Researcher: The target is a C-type lysozyme inhibitor domain-containing protein from Rhodoplanes elegans: MYITASAIVISLVVAAGAQEGQRLSCTGAMIEPTALAKTPQTIQVTVKSGNVSVDAGGKTTDARVVSNNTIQLKFEAGDLVGEYFHYTGQLFIIYPSGHLAQMTCSKK

The starting binder is a nanobody, numbered sequentially rather than by an antibody scheme: QVQLQESGGGLVQPGGSLRLSCAASGSDSDIIIMGWYRQPPGKQREWVATIVGESLTKYADSVKGRFAISRDNAKNTVYLQMNDLKPEDTAVYYCNAWSDDDASWGQGTQVTVSS

Where do they meet?

Modeller: Mostly on the target's strands, where Phe85, Phe92, Ile94 and Leu100 lie among polar residues such as Lys74, Glu83 and Gln102. All three binder CDR loops take part, and its framework reaches target loops around Ala35 and Ser97. All structures and binding effects here are computed and would need confirming by experiment.

Researcher: I'm thinking about I33R. Binder Ile33, in CDR1, rests against target Phe92, Leu100 and Gln102. Worth it?

Modeller: Probably not; binding is predicted to fall. Arginine keeps those neighbours and hydrogen-bonds to Gln102, but binder Tyr37 loses its bond to the target's Pro33 backbone. A charge may be costly beside such hydrophobic residues.

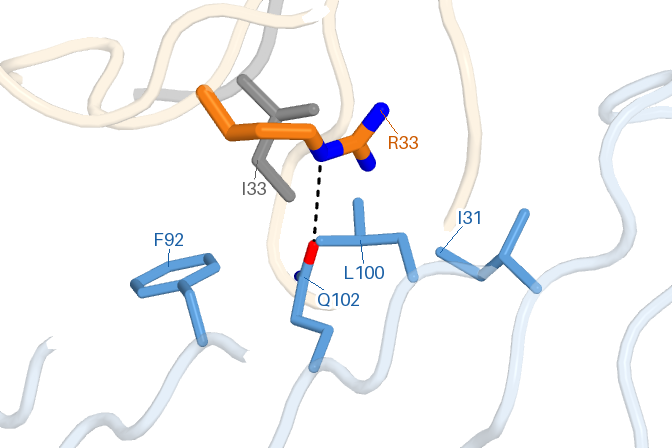
I33R, with the old side chain gray, the new one orange, and target Phe92, Leu100 and Gln102 blue. These views use one predicted model apiece and draw its polar contacts as dashes; only those that persist from model to model count as bonds in the text.

Researcher: Would I32Q/G53M/D100R lose grip? Binder Ile32 touches target Phe92, Gly53 in CDR2 has no steady partner, and Asp100 in CDR3 grazes target Lys38 and Gln102.

Modeller: No, its predicted grip tightens, making this candidate the template for further mutations. Gln32 keeps Phe92 and hydrogen-bonds to target Gln90 and Gln102, Met53 reaches target Phe85, and Arg100 meets Gln90. The backbone of binder Ser99 also bonds to Gln102. The added contacts probably help, though no single mutation can take credit.

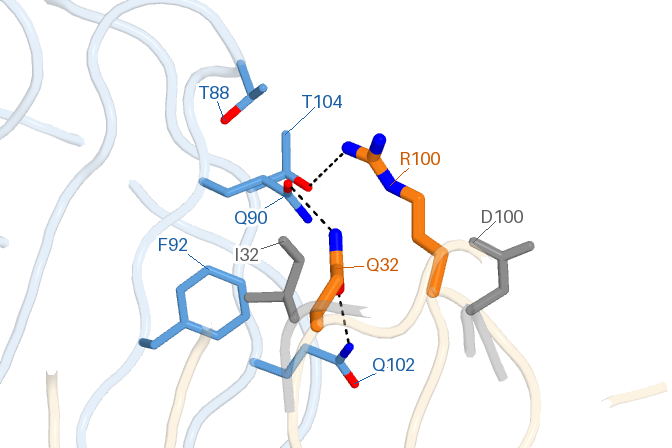
I32Q/D100R near target Gln90, Phe92 and Gln102.

Researcher: Evaluate M53F, replacing the methionine on target Phe85: better binder, worse or equivalent?

Modeller: Better, by prediction, and it becomes the template. Phe53 touches both Phe85 and Phe92 of the target, so its ring plausibly fills more of this aromatic patch.

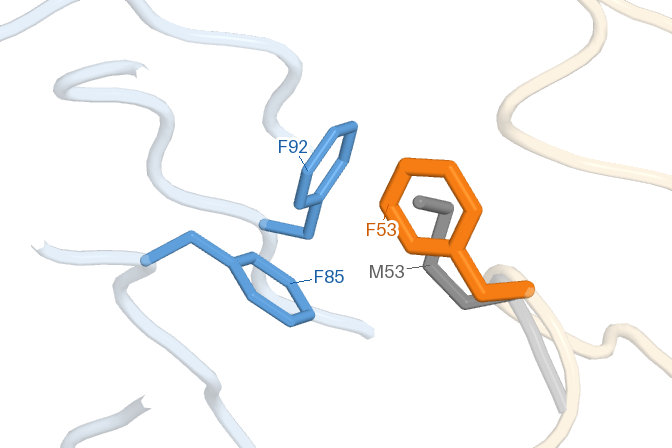
M53F beside target Phe85 and Phe92.

Researcher: Binder Leu56, in CDR2, lies against target Lys74, Val81, Gly82, Glu83 and Ile94. Is L56P stronger or weaker?

Modeller: Much weaker in the prediction. Proline retains only Val81, and binder Ser55 loses hydrogen bonds to Lys74 and Glu83. Proline probably lacks the reach and may distort the loop.

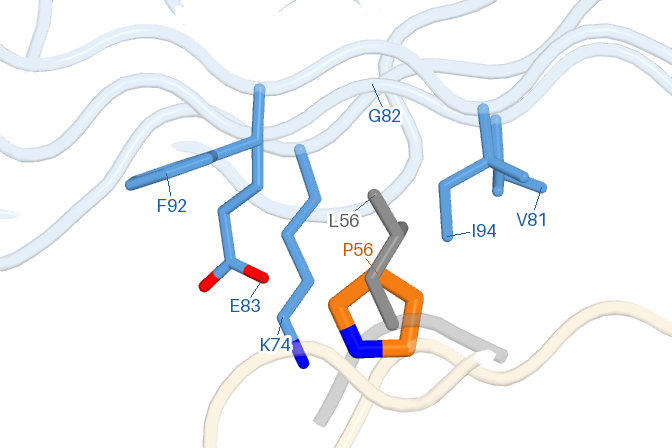
L56P among target Lys74, Val81, Glu83 and Ile94.

Researcher: Is I33V/L56R/K58A/N96G worth making? Besides changing Ile33 and Leu56, it removes binder Lys58 from target Asp79, Ile94, Tyr95 and Pro96, and Asn96 from the edge of target Ala35.

Modeller: Probably not; weaker binding is expected. Arg56 forms a salt bridge with target Glu76 but leaves Ile94, while Ala58 keeps only Ile94. Binder Lys64 gains a salt bridge to Asp79. Lost packing may outweigh the new charge pairs, but four mutations obscure the cause.

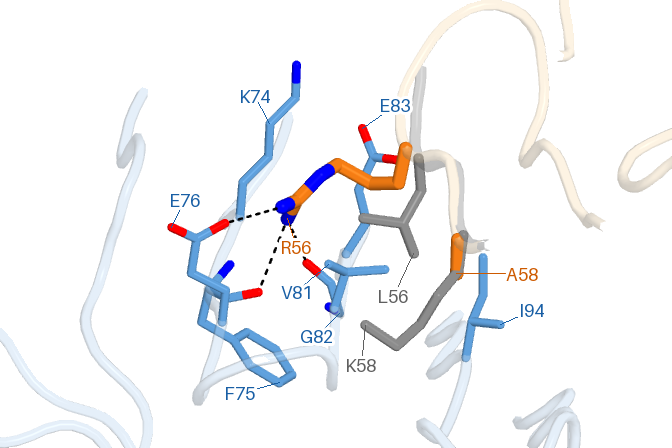
L56R/K58A with target Glu76, Val81 and Ile94.

Researcher: Binder Phe53 spans target Phe85 and Phe92. Would F53L lose grip?

Modeller: Yes, the modelled grip loosens. Leucine holds Phe85 alone, as methionine did, suggesting that reaching both rings matters.

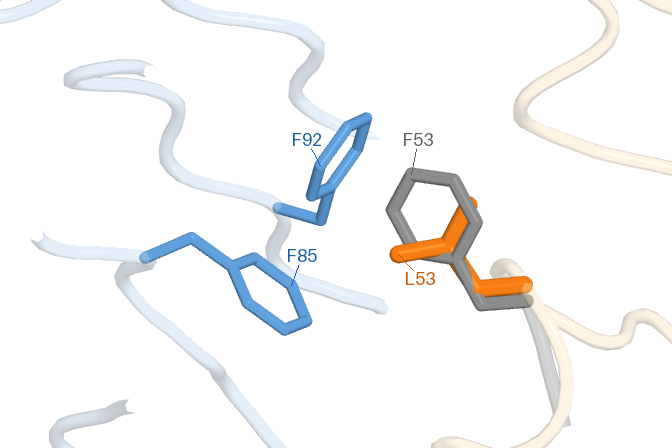
F53L next to target Phe85 and Phe92.

Researcher: How does I33R rate on this template, where the isoleucine touches target Phe92 and Gln102?

Modeller: As a far worse binder, by prediction. Arg33 bonds to Gln102 but leaves Phe92, and binder Gln32 loses its own bond to Gln102. The two side chains may compete for one partner.

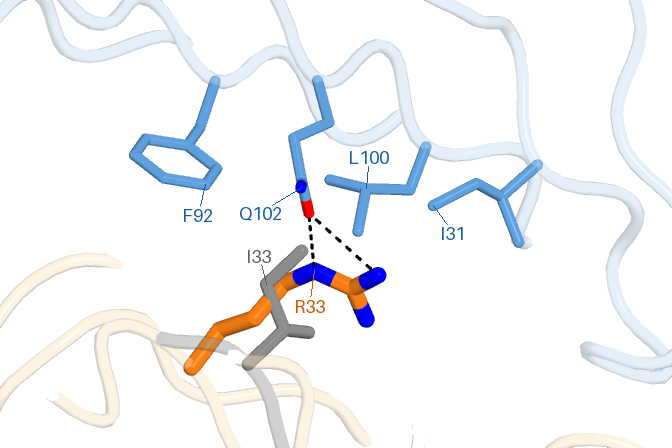
I33R with target Phe92, Leu100 and Gln102.

Researcher: Stronger or weaker for V52L/F53Y/W98L/D101E? Binder Val52 touches target Phe92 and Ile94, and Phe53 the two rings. In CDR3, Trp98 covers target Ile31, Ala35 and Lys38, which Asp101 just brushes.

Modeller: Far weaker, as computed. Leu52 adds target Glu83, but Tyr53 leaves both rings, Leu98 makes only glancing contact, and Glu101 has no stable partner. Losing aromatic packing is one plausible cause.

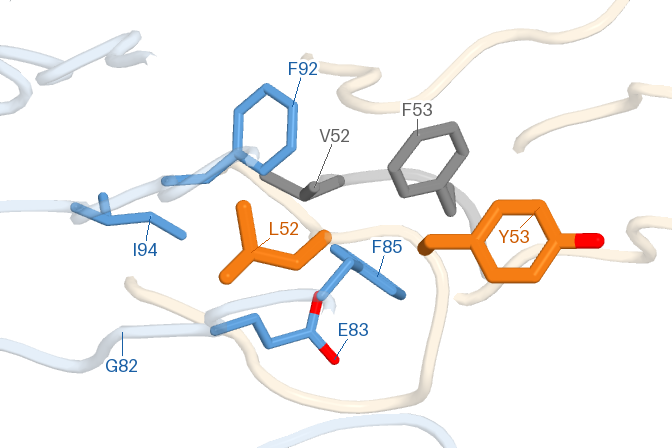
V52L/F53Y near target Glu83, Phe85 and Phe92.

Researcher: What about I33T/L56E/K58R/S99A? The first three binder positions cover target Phe92, Val81 and Pro96 respectively, and Ser99 has its backbone bond to target Gln102. Worthwhile?

Modeller: Probably not; a large drop in binding is predicted. No reliable bound arrangement emerges, so contacts cannot explain it.

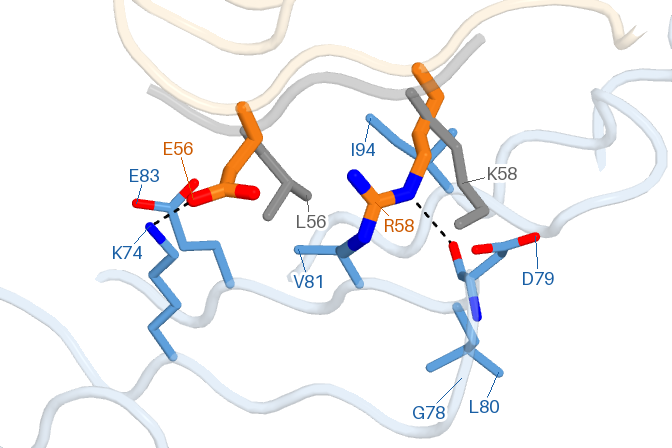
L56E/K58R with target Lys74, Asp79, Val81 and Glu83.

Researcher: Would T50R/L56F/R100S/D101F loosen the hold? Binder Thr50 touches target Ile94 and Leu100, and Leu56 shares Ile94. Arg100 and Asp101 merely skim the target around Gln90 and Lys38.

Modeller: Yes, greatly, in the prediction, and the binder shifts position. Arg50 bonds to the target's Gly98 backbone but leaves Leu100, while Phe56 reaches target Val66 and loses Ile94. The larger side chains may not fit the original arrangement.

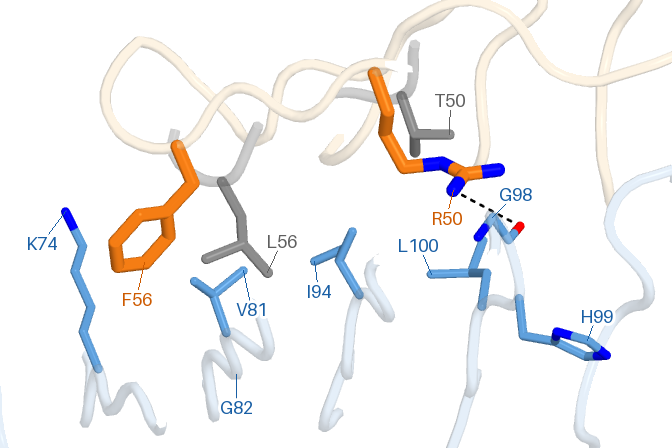
T50R/L56F among target Val81, Ile94, Gly98 and Leu100.

Researcher: Evaluate V52A/F53M/K58G/D101T. Binder Val52 and Phe53 together cover target Phe85, Phe92 and Ile94. Lys58 bonds to the target's Asp79 backbone and lies along Ile94 to Pro96, while Asp101 grazes target Lys38.

Modeller: A better binder is predicted, and this becomes the template. Ala52 keeps Phe92, Met53 now reaches both rings, and Gly58 and Thr101 hardly touch the target. Binder Trp47 gains Ile94 and Leu56 gains Phe92. Smaller side chains may let their neighbours settle closer.

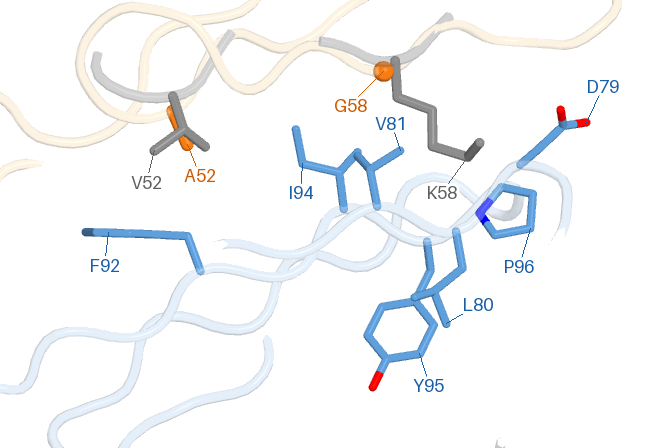
V52A/K58G near target Asp79, Phe92, Ile94 and Pro96.

Researcher: T50S trims the threonine lying on target Ile94 and Leu100. Stronger or weaker?

Modeller: Neither; predicted binding is about equal, so the template stays. Serine only brushes those residues, suggesting that threonine's methyl group contributes little.

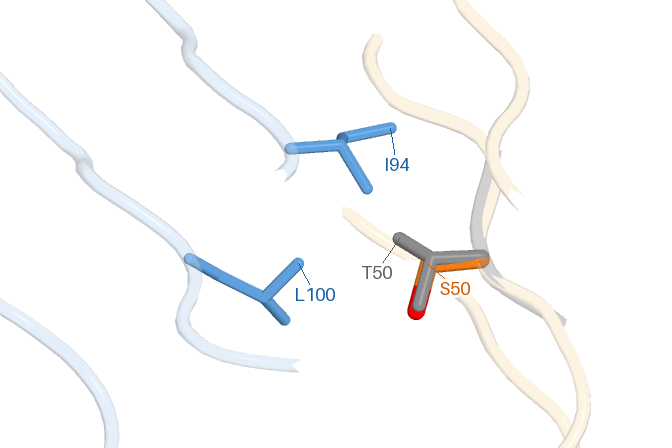
T50S beside target Ile94 and Leu100.

Researcher: Is L56V/G58R/T101S worth trying? Binder Leu56 now contacts target Val81, Gly82, Glu83, Phe92 and Ile94, while Gly58 and Thr101 make only faint contact.

Modeller: Probably not; binding is predicted to fall sharply. This candidate has no dependable modelled complex, which leaves the cause unresolved.

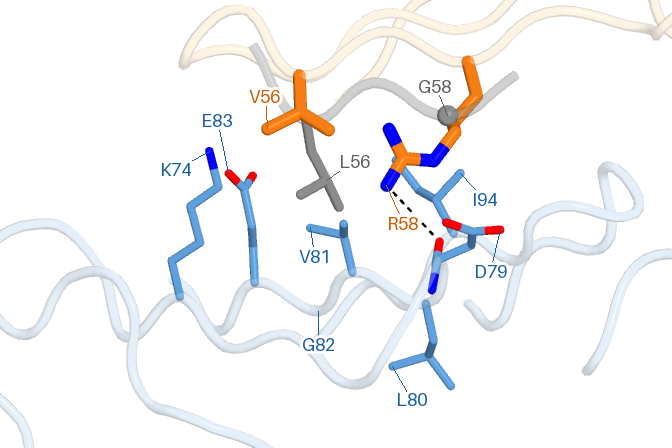
L56V/G58R with target Asp79, Val81 and Ile94.

Researcher: Would Q32Y/I33W/W98I lose grip? Binder Gln32 and Ile33 share target Phe92 and Gln102, and Trp98 covers target Ile31, Ala35 and Lys38.

Modeller: Yes, a much looser grip is expected. Trp33 contacts more of the target, but Tyr32 loses Phe92 and the hydrogen bond to Gln102, and Ile98 leaves Ala35 and Lys38. Binder Ala52 also comes off Phe92, so bulk in CDR1 may displace CDR2.

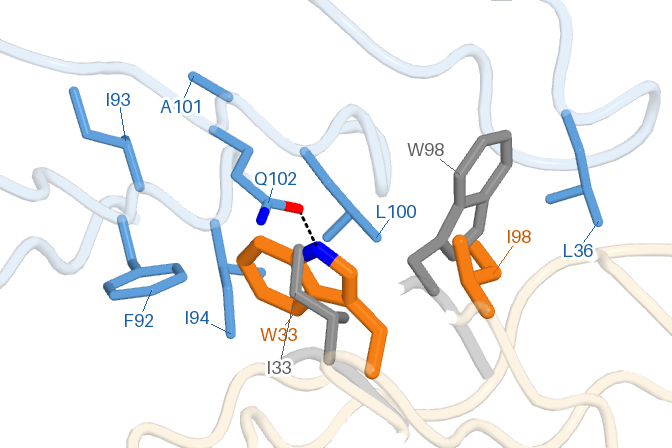
I33W/W98I among target Leu36, Phe92, Ile94 and Gln102.

Researcher: And W98R alone, removing that same tryptophan from target Ile31, Ala35 and Lys38: better, worse or equivalent?

Modeller: Equivalent, as computed, and the template keeps tryptophan. Arg98 retains Ile31 but sits near the like-charged Lys38. A new hydrogen bond from binder Arg100 to target Thr104 may compensate.

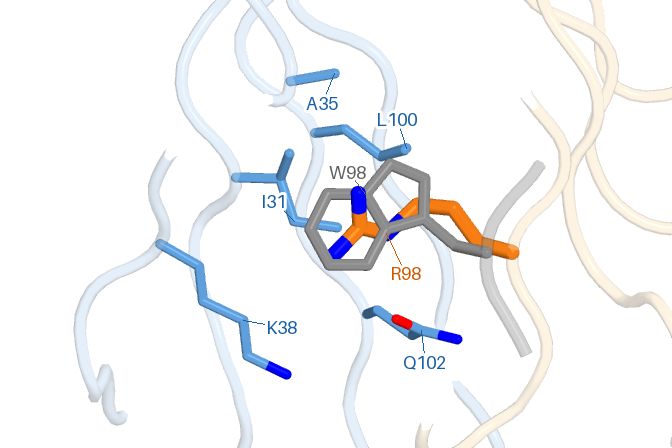
W98R near target Ile31, Ala35 and Lys38.

Researcher: G58K restores lysine where glycine just skims target Ile94. Stronger or weaker?

Modeller: Much weaker, the prediction says. Lysine touches target Val81, Ile94, Tyr95 and Pro96, yet binder Trp47 loses Ile94 and binder Lys64 loses its salt bridge to target Asp79. This isolates glycine's advantage in this template, which probably comes from making room for the framework.

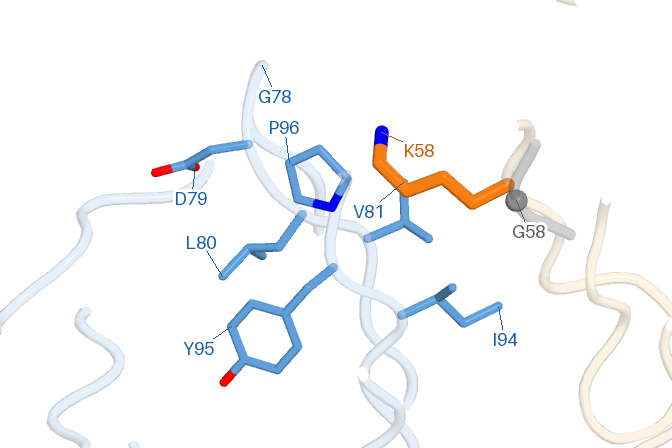
G58K with target Asp79, Ile94, Tyr95 and Pro96.

Researcher: I'm considering Q32N/A52I/L56F. All three binder residues touch target Phe92, and Gln32 bonds to target Gln102. Worth it?

Modeller: Probably not; predicted binding drops steeply. Asn32 bonds to target Gln90 instead. Ile52 gains contacts, but Phe56 loses target Phe92 and Ile94, and binder Met53 also leaves Phe92. Crowding is a plausible explanation.

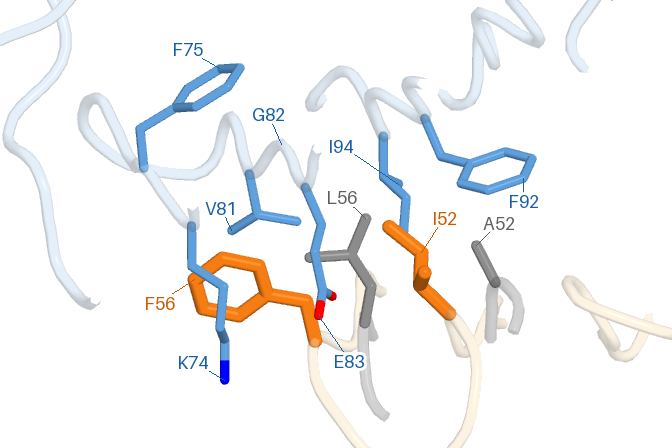
A52I/L56F among target Val81, Glu83, Phe92 and Ile94.

Researcher: Would L56Y/T57M/T101D weaken the hold? Binder Leu56 rests on target Val81 and Ile94, which Thr57 grazes, and Thr101 brushes target Lys38.

Modeller: Yes, severely, by prediction. There is no trustworthy placement to read contacts from, though the result matches the other candidates that replace Leu56.

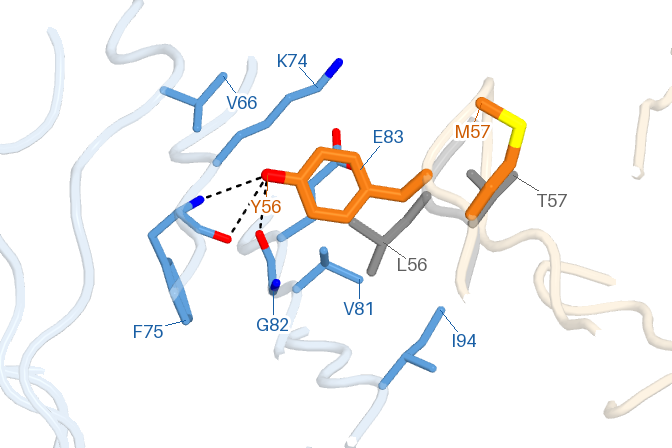
L56Y/T57M near target Lys74, Val81 and Ile94.

Researcher: Evaluate T50M/A52I/T57I/S99R. Binder Thr50 touches target Ile94 and Leu100, Ala52 meets target Phe92, Thr57 is peripheral, and Ser99's backbone bonds to target Gln102.

Modeller: A far worse binder is predicted. Met50 keeps its partners and Ile52 adds Ile94, but binder Gln32 and Met53 leave Phe92, and positions 32 and 99 lose their bonds to Gln102. Added bulk may again push neighbours away.

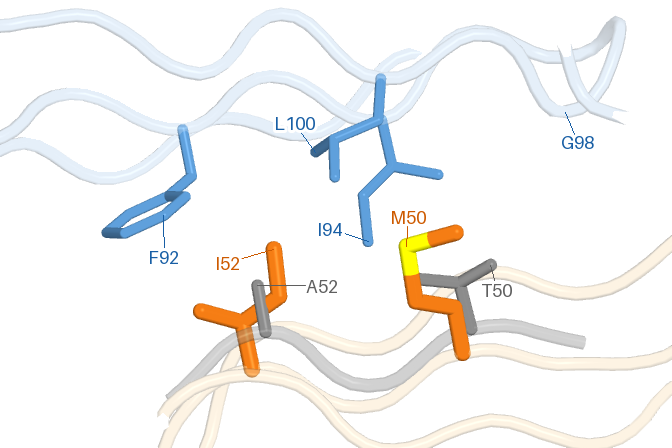
T50M/A52I beside target Phe92, Ile94 and Leu100.

Researcher: Which candidate comes out best overall?

Modeller: The one carrying I32Q/V52A/G53M/K58G/D100R/D101T, predicted to bind far better than the start, with a confidently modelled interface: QVQLQESGGGLVQPGGSLRLSCAASGSDSDIQIMGWYRQPPGKQREWVATIAMESLTGYADSVKGRFAISRDNAKNTVYLQMNDLKPEDTAVYYCNAWSRTDASWGQGTQVTVSS

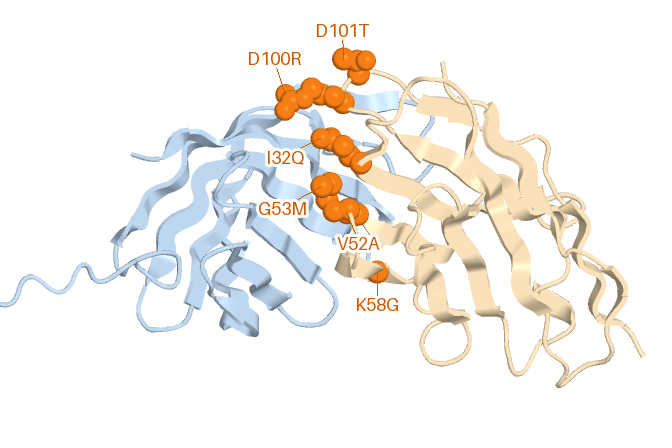
The whole final complex, with the target pale blue, the binder pale orange, and side chains that differ from the start as orange spheres.

Researcher: So what does this target want from a binder?

Modeller: The predictions favor close hydrophobic cover of target Phe85, Phe92 and Ile94. On the binder, that means leucine at 56, isoleucine at 33, and a side chain at 53 that reaches both rings: phenylalanine or, in the final setting, methionine. Glycine is favored over lysine at 58, and alanine at 52 fits, though it is never tested alone.

Around that core, the favored design has hydrogen bonds from binder Gln32 and the Ser99 backbone to target Gln102, another from binder Ser55 to target Lys74, and a salt bridge from binder Lys64 to target Asp79. The binder tolerates serine at 50 and arginine at 98.

The predictions argue against arginine at 33, leucine at 53 and proline at 56. Less directly, they disfavor other replacements of Leu56 and extra bulk at 50 or 52. A side chain that gains contacts here can cost its neighbours theirs.